Client: The target is a protein annotated as a predicted endonuclease, from an unclassified member of the Oscillospiraceae. Its sequence is: MTDKRRTGNIAEQAVVDAMTSKGFQLITRNYNVHNVGEIDIAMRKGDTVYIIEVKSRLSGNPYQSSCEAVLGSKRRKVINTTKYLLRHYGLEEYDVIFLAGCVTHNKSGLVQKIEIIPFE

The binder is a nanobody of 124 residues, and it starts as: QVQLQESGGGLVQAGGSLRLSCAASGRTSSLRAMGWFRQAPGKEREFVAAVRLRRGSTYYADSVKGRFTISRDNAKNTVFLQMNSLKPEDTAVYYCAGANVGLGWSLQGFYDYWGKGTQVTVSS

Predicted starting complex, target first:
């Protein structure tokens, strides 16, 4: 596993753990639909499904884009993949909220900060 | 497979009211939600209101809360937008939208079907 993939897996788990501690339940991770797209994390709470795209950042790196800017180009794929996920898990009557999970880590991969930001 | 037809647009003075209707026809048994978006000249299309057709939950953009009410008549596959206390900034083409799966209510890409739009003009 490359350092980038290992850091990404750690970041995704950190988001899952943070949201689980707030009463969210995990539906799935790394949900992929061939030729459509992929979803990093899907969680539920009440009648709502939360689709979370994870972005990891190195602490103190001035060249990283802001978390809010990441999702514009992926939006269509994420929405379409979400429709498949909802059918797959029988969640067609649920509301959907899309979130960005911004994880800041140090050089050793230790998570220092987690920000959960709505995106549309 | 689903067709949406808006009606009820027109010209109204500020402070006035209009009621928009959207009738769904075709394979409507698969619809889970319907809603309204609007687009003013030179602006992006923006969310106005939505309703879940089975549970009846409603959602509104902050700019219209307390003034607009979305409702449904499932027997006729029709939704309504009651627009009260209209302002010049509500002037736009209003589009009806429908979704087959779930509801990302504010996201226009989540909606599968769209009407042709109806003009609402609010004069000062």
């Amino acid at each position: 596993m490359t350092d980038k993939r290992r850091t990404g897996n750690i970041a995704e788990q950190a988001v899952v753990d943070a949201m689980t501690s707030k009463g969210f339940q995990l539906i799935t991770r790394n949900y992929n639909v061939h030729n459509v797209g992929e979803i990093d994390i899907a969680m539920r709470k009440g009648d709502t499904v939360y689709i979370i795209e994870v972005k990891s950042r190195l602490s103190g790196n001035p060249y990283q884009s802001s978390c809010e800017a990441v999702l514009g180009s992926k939006r269509r794929k994420v929405i379409n993949t979400t429709k498949y996920l909802l059918r797959h898990y029988g969640l067609e009557e649920y509301d959907v909220i899309f979130l960005a999970g911004c994880v800041t880590h140090n050089k050793s991969g230790l998570v220092q900060k987690i920000e959960i930001i709505p995106f549309e | 497979q689903v067709q949406l037809q808006e009606s009820g647009g027109g010209l109204v003075q500020a402070g006035g009211s209009l009621r928009l209707s959207c009738a769904a026809s075709g394979r409507t048994s698969s619809l889970r939600a319907m809603g309204w978006f609007r687009q003013a000249p030179g602006k992006e299309r923006e969310f106005v209101a939505a309703v879940r057709l089975r549970r009846g939950s409603t959602y509104y953009a902050d700019s219209v809360k307390g003034r607009f009410t979305i409702s449904r008549d499932n027997a006729k596959n029709t939704v309504f937008l009651q627009m009260n206390s209209l302002k010049p900034e509500d002037t736009a083409v209003y589009y009806c939208a429908g979704a087959n799966v779930g509801l990302g209510w504010s996201l226009q890409g989540f909606y599968d079907y769209w009407g042709k739009g109806t003009q609402v003009t609010v004069s000062s």

What does the site look like?

Consultant: It centers on a target strand running from Asp95 to Phe98. Nearby loops supply Tyr94 and the acidic Asp47, Glu92 and Glu93, while a helical stretch offers hydrophobic Ile79 and Leu86 among basic residues such as Lys83 and Arg87. The nanobody meets the acidic patch with arginines from CDR1 and CDR2, and its CDR3 lies against the strand and helix. Numbering is sequential along each chain and follows no antibody scheme. All structures and binding outcomes here are computed predictions, not measurements.

Client: I'll start with a claim: the R55N/F110P variant and the starting design bind the target about equally. True or false?

Consultant: False; the variant is predicted to bind worse. In the starting design, binder Arg55 forms a salt bridge with target Asp47. Binder Phe110 rests against target Ile79, Lys83, Val96 and Phe98, and its backbone hydrogen-bonds to Lys83. The variant has no reliable modelled placement, so its contacts are unknown. Asparagine removes a charge, and proline gives up the aromatic ring and constrains the backbone. Either could be responsible.

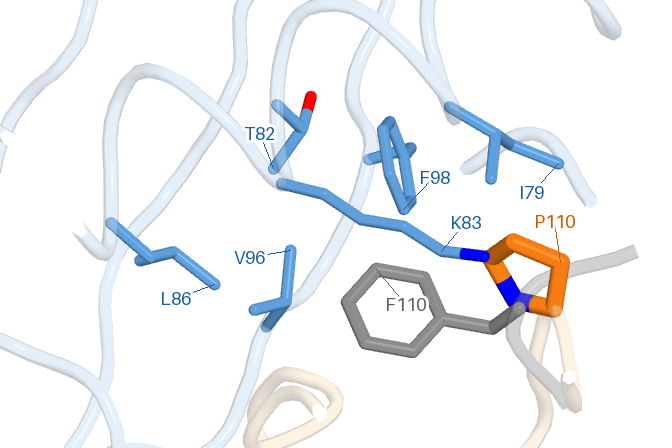
F110P, with the variant laid onto the earlier pose, showing the old side chain in gray, the new one in orange, and target residues including Ile79, Lys83, Val96 and Phe98 in blue. Each close-up shows one of several predicted models, with close polar atoms joined by dashes; the text goes by what most predictions agree on, which may be fewer bonds.

Client: What happens to binding if we go with G102K?

Consultant: It is predicted to weaken, so the starting design stays. Gly102, in the binder's CDR3, makes a main-chain hydrogen bond with the backbone of target Glu92. With lysine there, the complex cannot be modelled with confidence. A positive charge might look attractive beside an acidic loop, but my inference is that such a close backbone approach needs glycine's small size or flexibility.

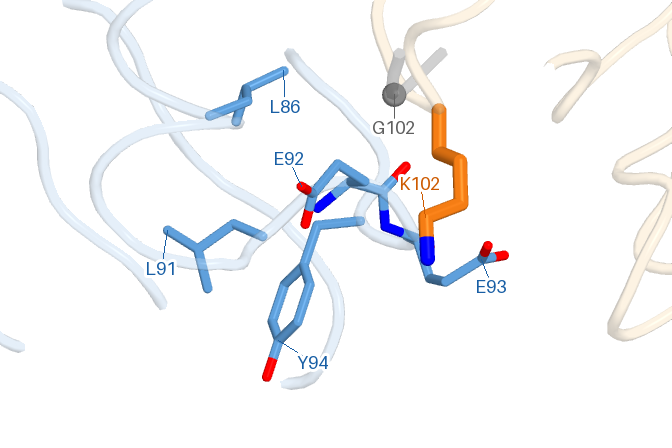
G102K, laid onto the earlier pose, beside target Leu86, Leu91, Glu92, Glu93 and Tyr94.

Client: Good or bad for binding: R52Q/R54E/G104E?

Consultant: Bad, by the prediction. Binder Arg52 pairs with target Asp95 and hydrogen-bonds to the Glu93 backbone, binder Arg54 pairs with Glu93, and binder Gly104 just grazes target Val96. No dependable pose emerges for the variant. Removing two positive charges and adding two negative ones near an acidic patch plausibly causes repulsion, though the three effects cannot be separated.

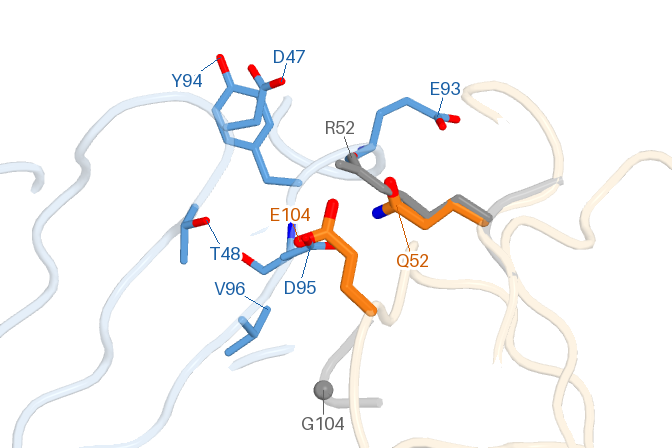
R52Q and G104E, laid onto the earlier pose, with target residues including Asp47, Glu93, Asp95 and Val96.

Client: How would you describe the impact of G102Y/L107G/F110Q on binding?

Consultant: Negative, most likely; predicted binding falls and the variant's position is uncertain. Binder Leu107 and Phe110 normally cover target Ile79 and Phe98, and glycine and glutamine would offer that patch much less hydrophobic surface. Tyrosine also adds bulk where binder Gly102 approaches target Glu92. Any of these could hurt, and none is carried forward.

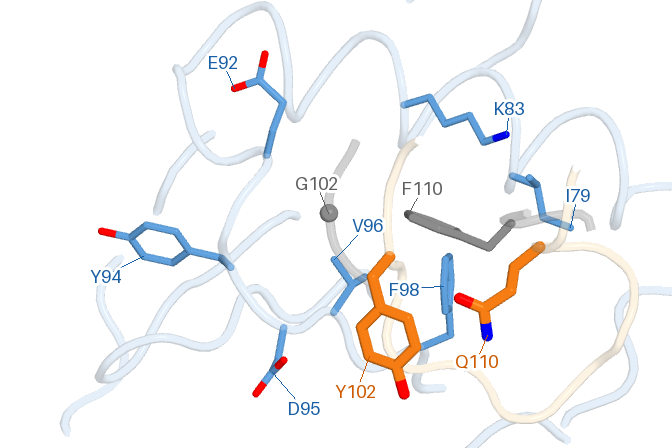
F110Q and G102Y, with target residues including Ile79, Lys83, Glu92 and Phe98.

Client: Give me a call on N100D/G104S: keep, cut, or indifferent?

Consultant: Keep; predicted binding improves greatly. Where binder Gly104 hardly reaches target Val96, Ser104 sits against it and hydrogen-bonds to its backbone. Serine's small hydroxyl group suits a strand with backbone groups available for bonding. Binder Arg52 also gains packing against target Glu93. Binder position 100 has no lasting target contact as either asparagine or aspartate, so the contacts point toward Ser104, but neither substitution is tried alone. Both go into the best design so far.

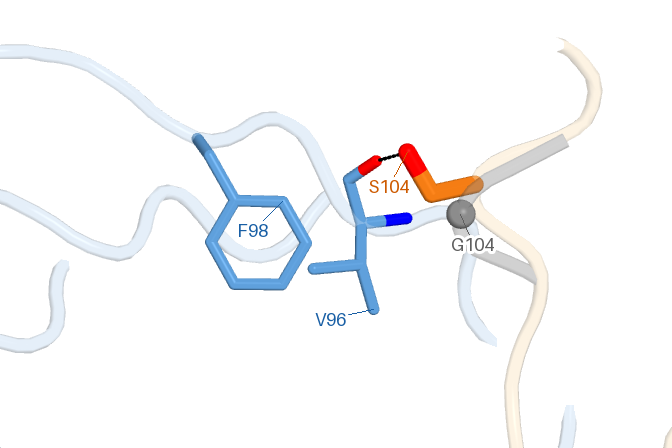
G104S beside target Val96 and Phe98.

Client: Claim: the L103I variant and the best design so far bind about equally. True or false?

Consultant: False; modelled binding is worse, so leucine stays. In the best design so far, the backbone of binder Leu103 hydrogen-bonds to the backbones of target Tyr94 and Val96. Ile103 retains only the Val96 link, and binder Val101 loses its contact with target Glu92. Isoleucine branches closer to the main chain, which may disturb how this segment lines up with the strand.

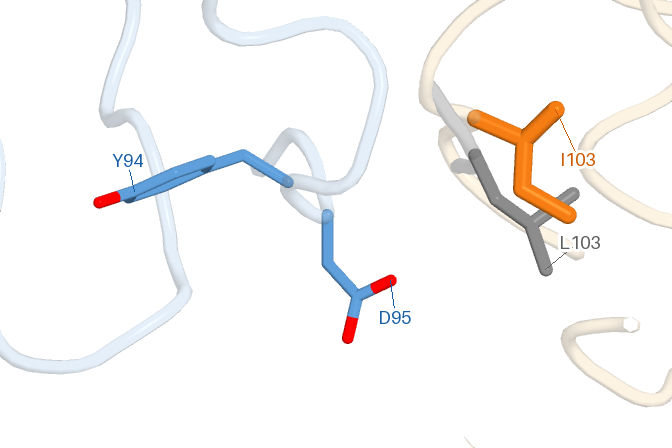
L103I beside target Tyr94 and Asp95.

Client: What happens to binding with D112E?

Consultant: It is expected to get weaker. Binder Asp112 forms a salt bridge with target Lys83, whereas the longer Glu112 pairs with target Arg87. Binder Phe110 loses its backbone hydrogen bond to Lys83, and binder Val101 comes away from target Glu92. The charge is unchanged, so reach seems to matter: aspartate may hold Lys83 where the rest of CDR3 can use it. Asp112 remains.

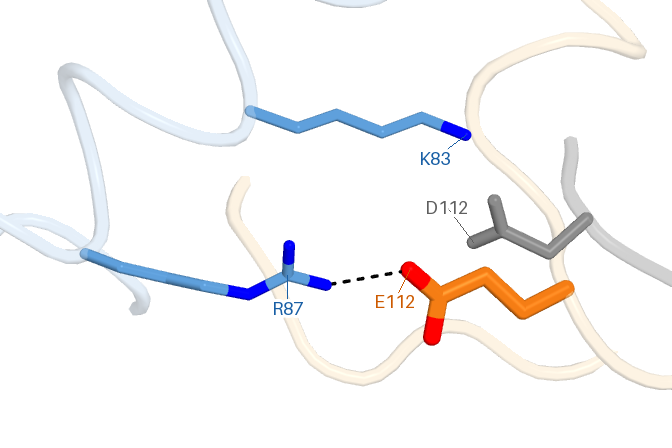
D112E with target Lys83 and Arg87.

Client: Is V101H good or bad for binding?

Consultant: Bad, as computed. Binder Val101 nestles among target Lys83, Leu86, Arg87 and Glu92. His101 still touches Lys83 and adds a hydrogen bond to Arg87, but gives up the packing against Leu86, Arg87 and Glu92. A compact hydrophobic side chain apparently fits this spot better than a polar ring, so valine is retained.

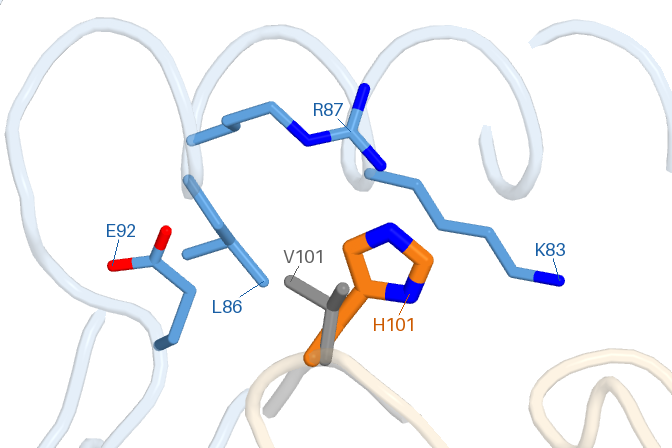
V101H among target Lys83, Leu86, Arg87 and Glu92.

Client: How would you describe the impact of R32N?

Consultant: Positive, most likely; it is predicted to bind better and becomes the best design so far. Arg32, in the binder's CDR1, lies against target Glu93 and forms a salt bridge with it, while Asn32 only brushes Glu92 and Glu93. Binder Arg52 shifts its packing from target Glu93 to Asp95. These contacts don't readily explain the gain, since a salt bridge disappears.

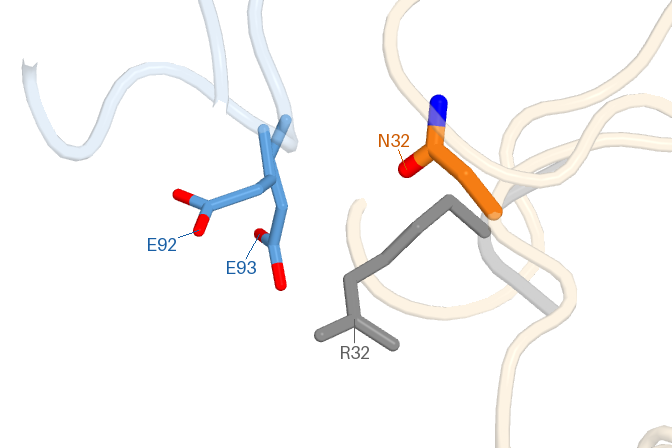
R32N near target Glu92 and Glu93.

Client: Your call on R54S/G102K: keep, cut, or indifferent?

Consultant: Cut; predicted binding worsens sharply, with no trustworthy pose. Serine cannot reproduce the salt bridge from binder Arg54 to target Glu93, and lysine again replaces the binder glycine that bonds to the Glu92 backbone. G102K is unfavorable alone in the starting design, so it probably contributes here. The share due to R54S is unknown.

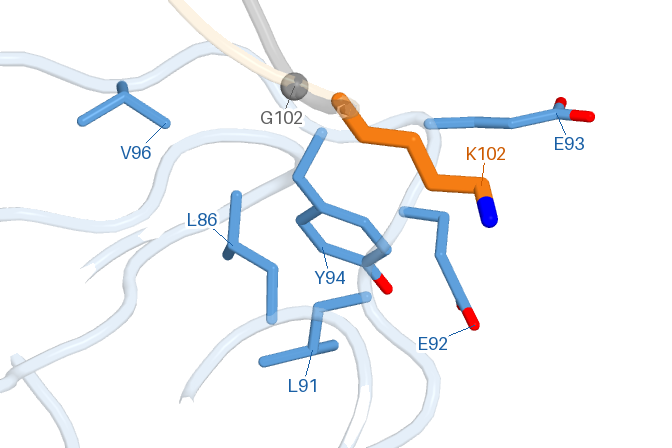
G102K, laid onto the earlier pose, with target residues including Leu86, Glu92, Glu93 and Tyr94.

Client: Claim: R52Y/D112T binds about as well as the best design so far. True or false?

Consultant: False; it is predicted to bind far worse and is dropped. Binder Arg52 hydrogen-bonds to the backbones of target Glu93 and Tyr94 and pairs with Asp95, while binder Asp112 pairs with target Lys83. The variant cannot be placed reliably. It removes charge partners for both the acidic patch and the helix, and tyrosine may also fit poorly, but I can't divide the blame.

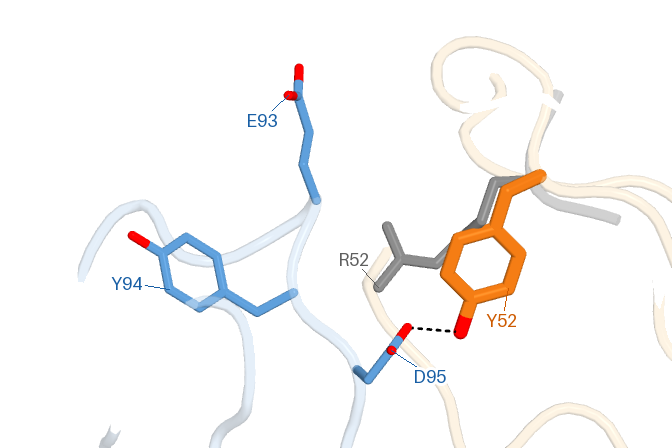
R52Y with target Glu93, Tyr94 and Asp95.

Client: What happens if we go with S57H?

Consultant: Nothing really; predicted binding is roughly unchanged. Neither serine nor histidine at this binder CDR2 position holds a consistent target contact in this comparison, which fits the flat result. The best design so far keeps Ser57.

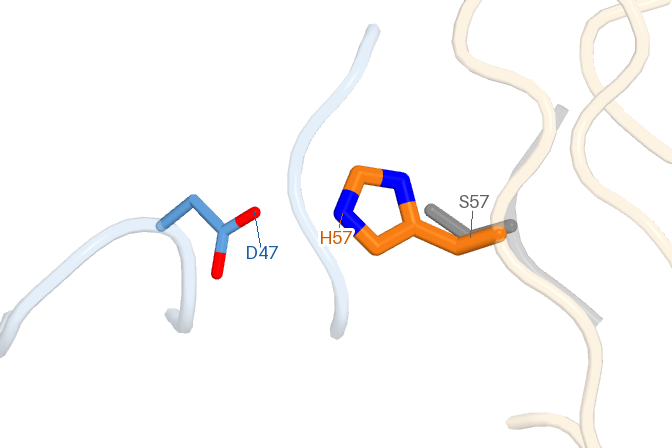
S57H shown with target Asp47.

Client: Good or bad for binding: N32K/L107H?

Consultant: Bad, and by a large predicted margin. Binder Lys32 makes a salt bridge with target Glu93, which Asn32 scarcely touches. However, binder Leu107 sits against target Ile79, Phe98 and Glu120, whereas His107 only skims Arg75 and Glu120. Binder Trp105 also loses contact with target Asp95, and binder Phe110 loses its hydrogen bond to target Lys83. I suspect the lost hydrophobic packing, but Lys32 may cost something too, given that asparagine outperforms arginine there. Neither is kept.

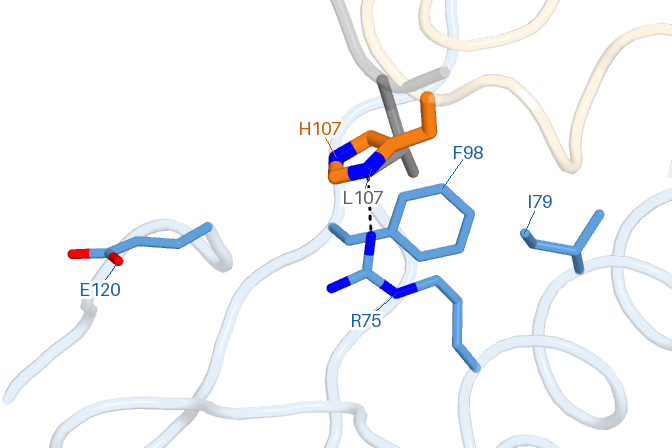
L107H with target Arg75, Ile79, Phe98 and Glu120.

Client: How would you describe the impact of R52N/Q108T/G109D?

Consultant: Positive, most likely; computed binding improves, and all three substitutions are carried forward. Binder Gly109 has only a glancing contact with target Ile79, while Asp109 forms a salt bridge with target Arg75 and leans on Arg76, putting a negative charge at a basic part of the helix. Binder Asn52 preserves the hydrogen bond to the target Glu93 backbone and trades arginine's salt bridge with Asp95 for a hydrogen bond, though it no longer reaches Tyr94. Binder position 108 makes no stable contact before or after.

Elsewhere, binder Asn32 gains a hydrogen bond to the target Glu92 backbone, and both it and binder Arg55 settle against Glu93. In exchange, binder Arg54 loses its salt bridge to Glu93, and binder Trp105 and Phe110 lose packing against target Asp95 and Val96, respectively. The new charge pair is a plausible source of the gain, but no variant isolates it.

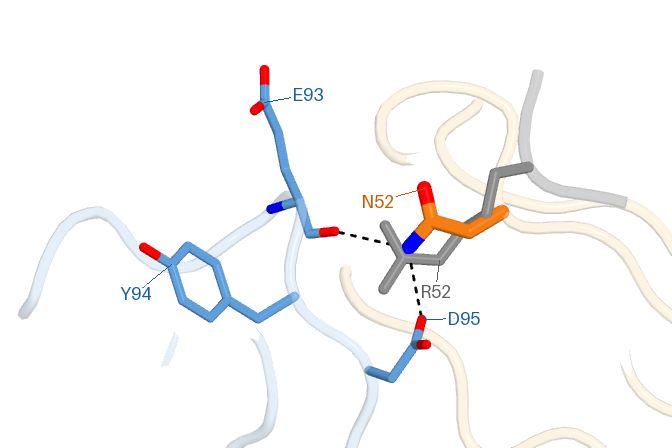
R52N with target Glu93, Tyr94 and Asp95.

Client: Give me a call on L103Y: keep, cut, or indifferent?

Consultant: Cut; binding is predicted to be far worse. Like leucine, binder Tyr103 touches target Asp95 and bonds to the Val96 backbone, but the main-chain bond to target Tyr94 is gone. Binder Arg55 also loses its packing and salt bridge with target Glu93, although binder Phe110 regains contact with Val96. Isoleucine and tyrosine both lose the Tyr94 bond, which suggests that leucine's shape helps the two backbones stay aligned.

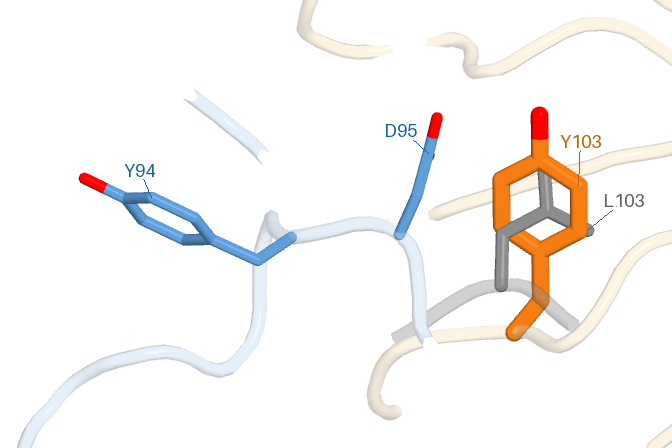
L103Y beside target Tyr94 and Asp95.

Client: Which design comes out best overall?

Consultant: The one carrying R32N/R52N/N100D/G104S/Q108T/G109D. It is predicted to bind far better than the starting design, and its interface is modelled with confidence. Its sequence is: QVQLQESGGGLVQAGGSLRLSCAASGRTSSLNAMGWFRQAPGKEREFVAAVNLRRGSTYYADSVKGRFTISRDNAKNTVFLQMNSLKPEDTAVYYCAGADVGLSWSLTDFYDYWGKGTQVTVSS

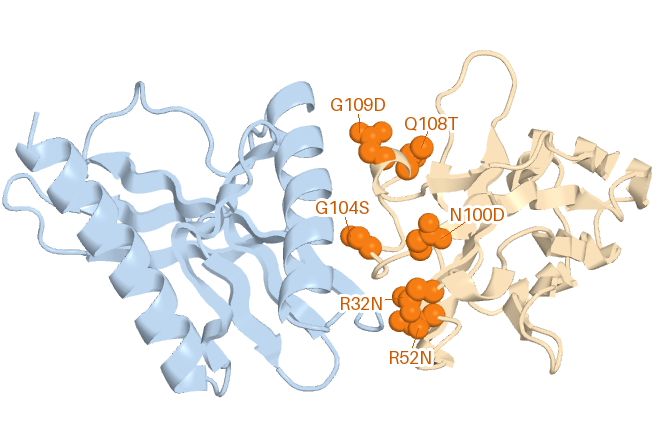
The whole final complex, with the target in pale blue, the binder in pale orange, and side chains that differ from the start as orange spheres.

Client: So what does this target want from a binder?

Consultant: The predictions favor a CDR3 that hydrogen-bonds along the target backbone at Glu92, Tyr94 and Val96. On the binder, that means glycine at 102, leucine at 103 and probably a small hydrogen-bonding residue such as serine at 104. They also favor hydrophobic cover around it: binder Val101 against target Leu86, Trp105 against target Ile97, and Leu107 and Phe110 around target Phe98, with Phe110 also on Ile79.

Facing the basic helix, the favored binder has aspartate at 112 for target Lys83 and at 109 for target Arg75. Facing the acidic patch, it mixes charge with neutral hydrogen bonding: binder Arg55 pairs with target Asp47 and Glu93, while binder Asn32, Asn52 and Tyr59 supply hydrogen bonds. An extra salt bridge there does not guarantee better predicted binding.

The predictions argue against bulk at binder position 102, isoleucine or tyrosine at 103, histidine at 101 and a longer acid at 112. Less certainly, because the evidence comes from combined substitutions, they also discourage giving up the hydrophobic side chains at 107 and 110 or placing glutamates at 54 and 104.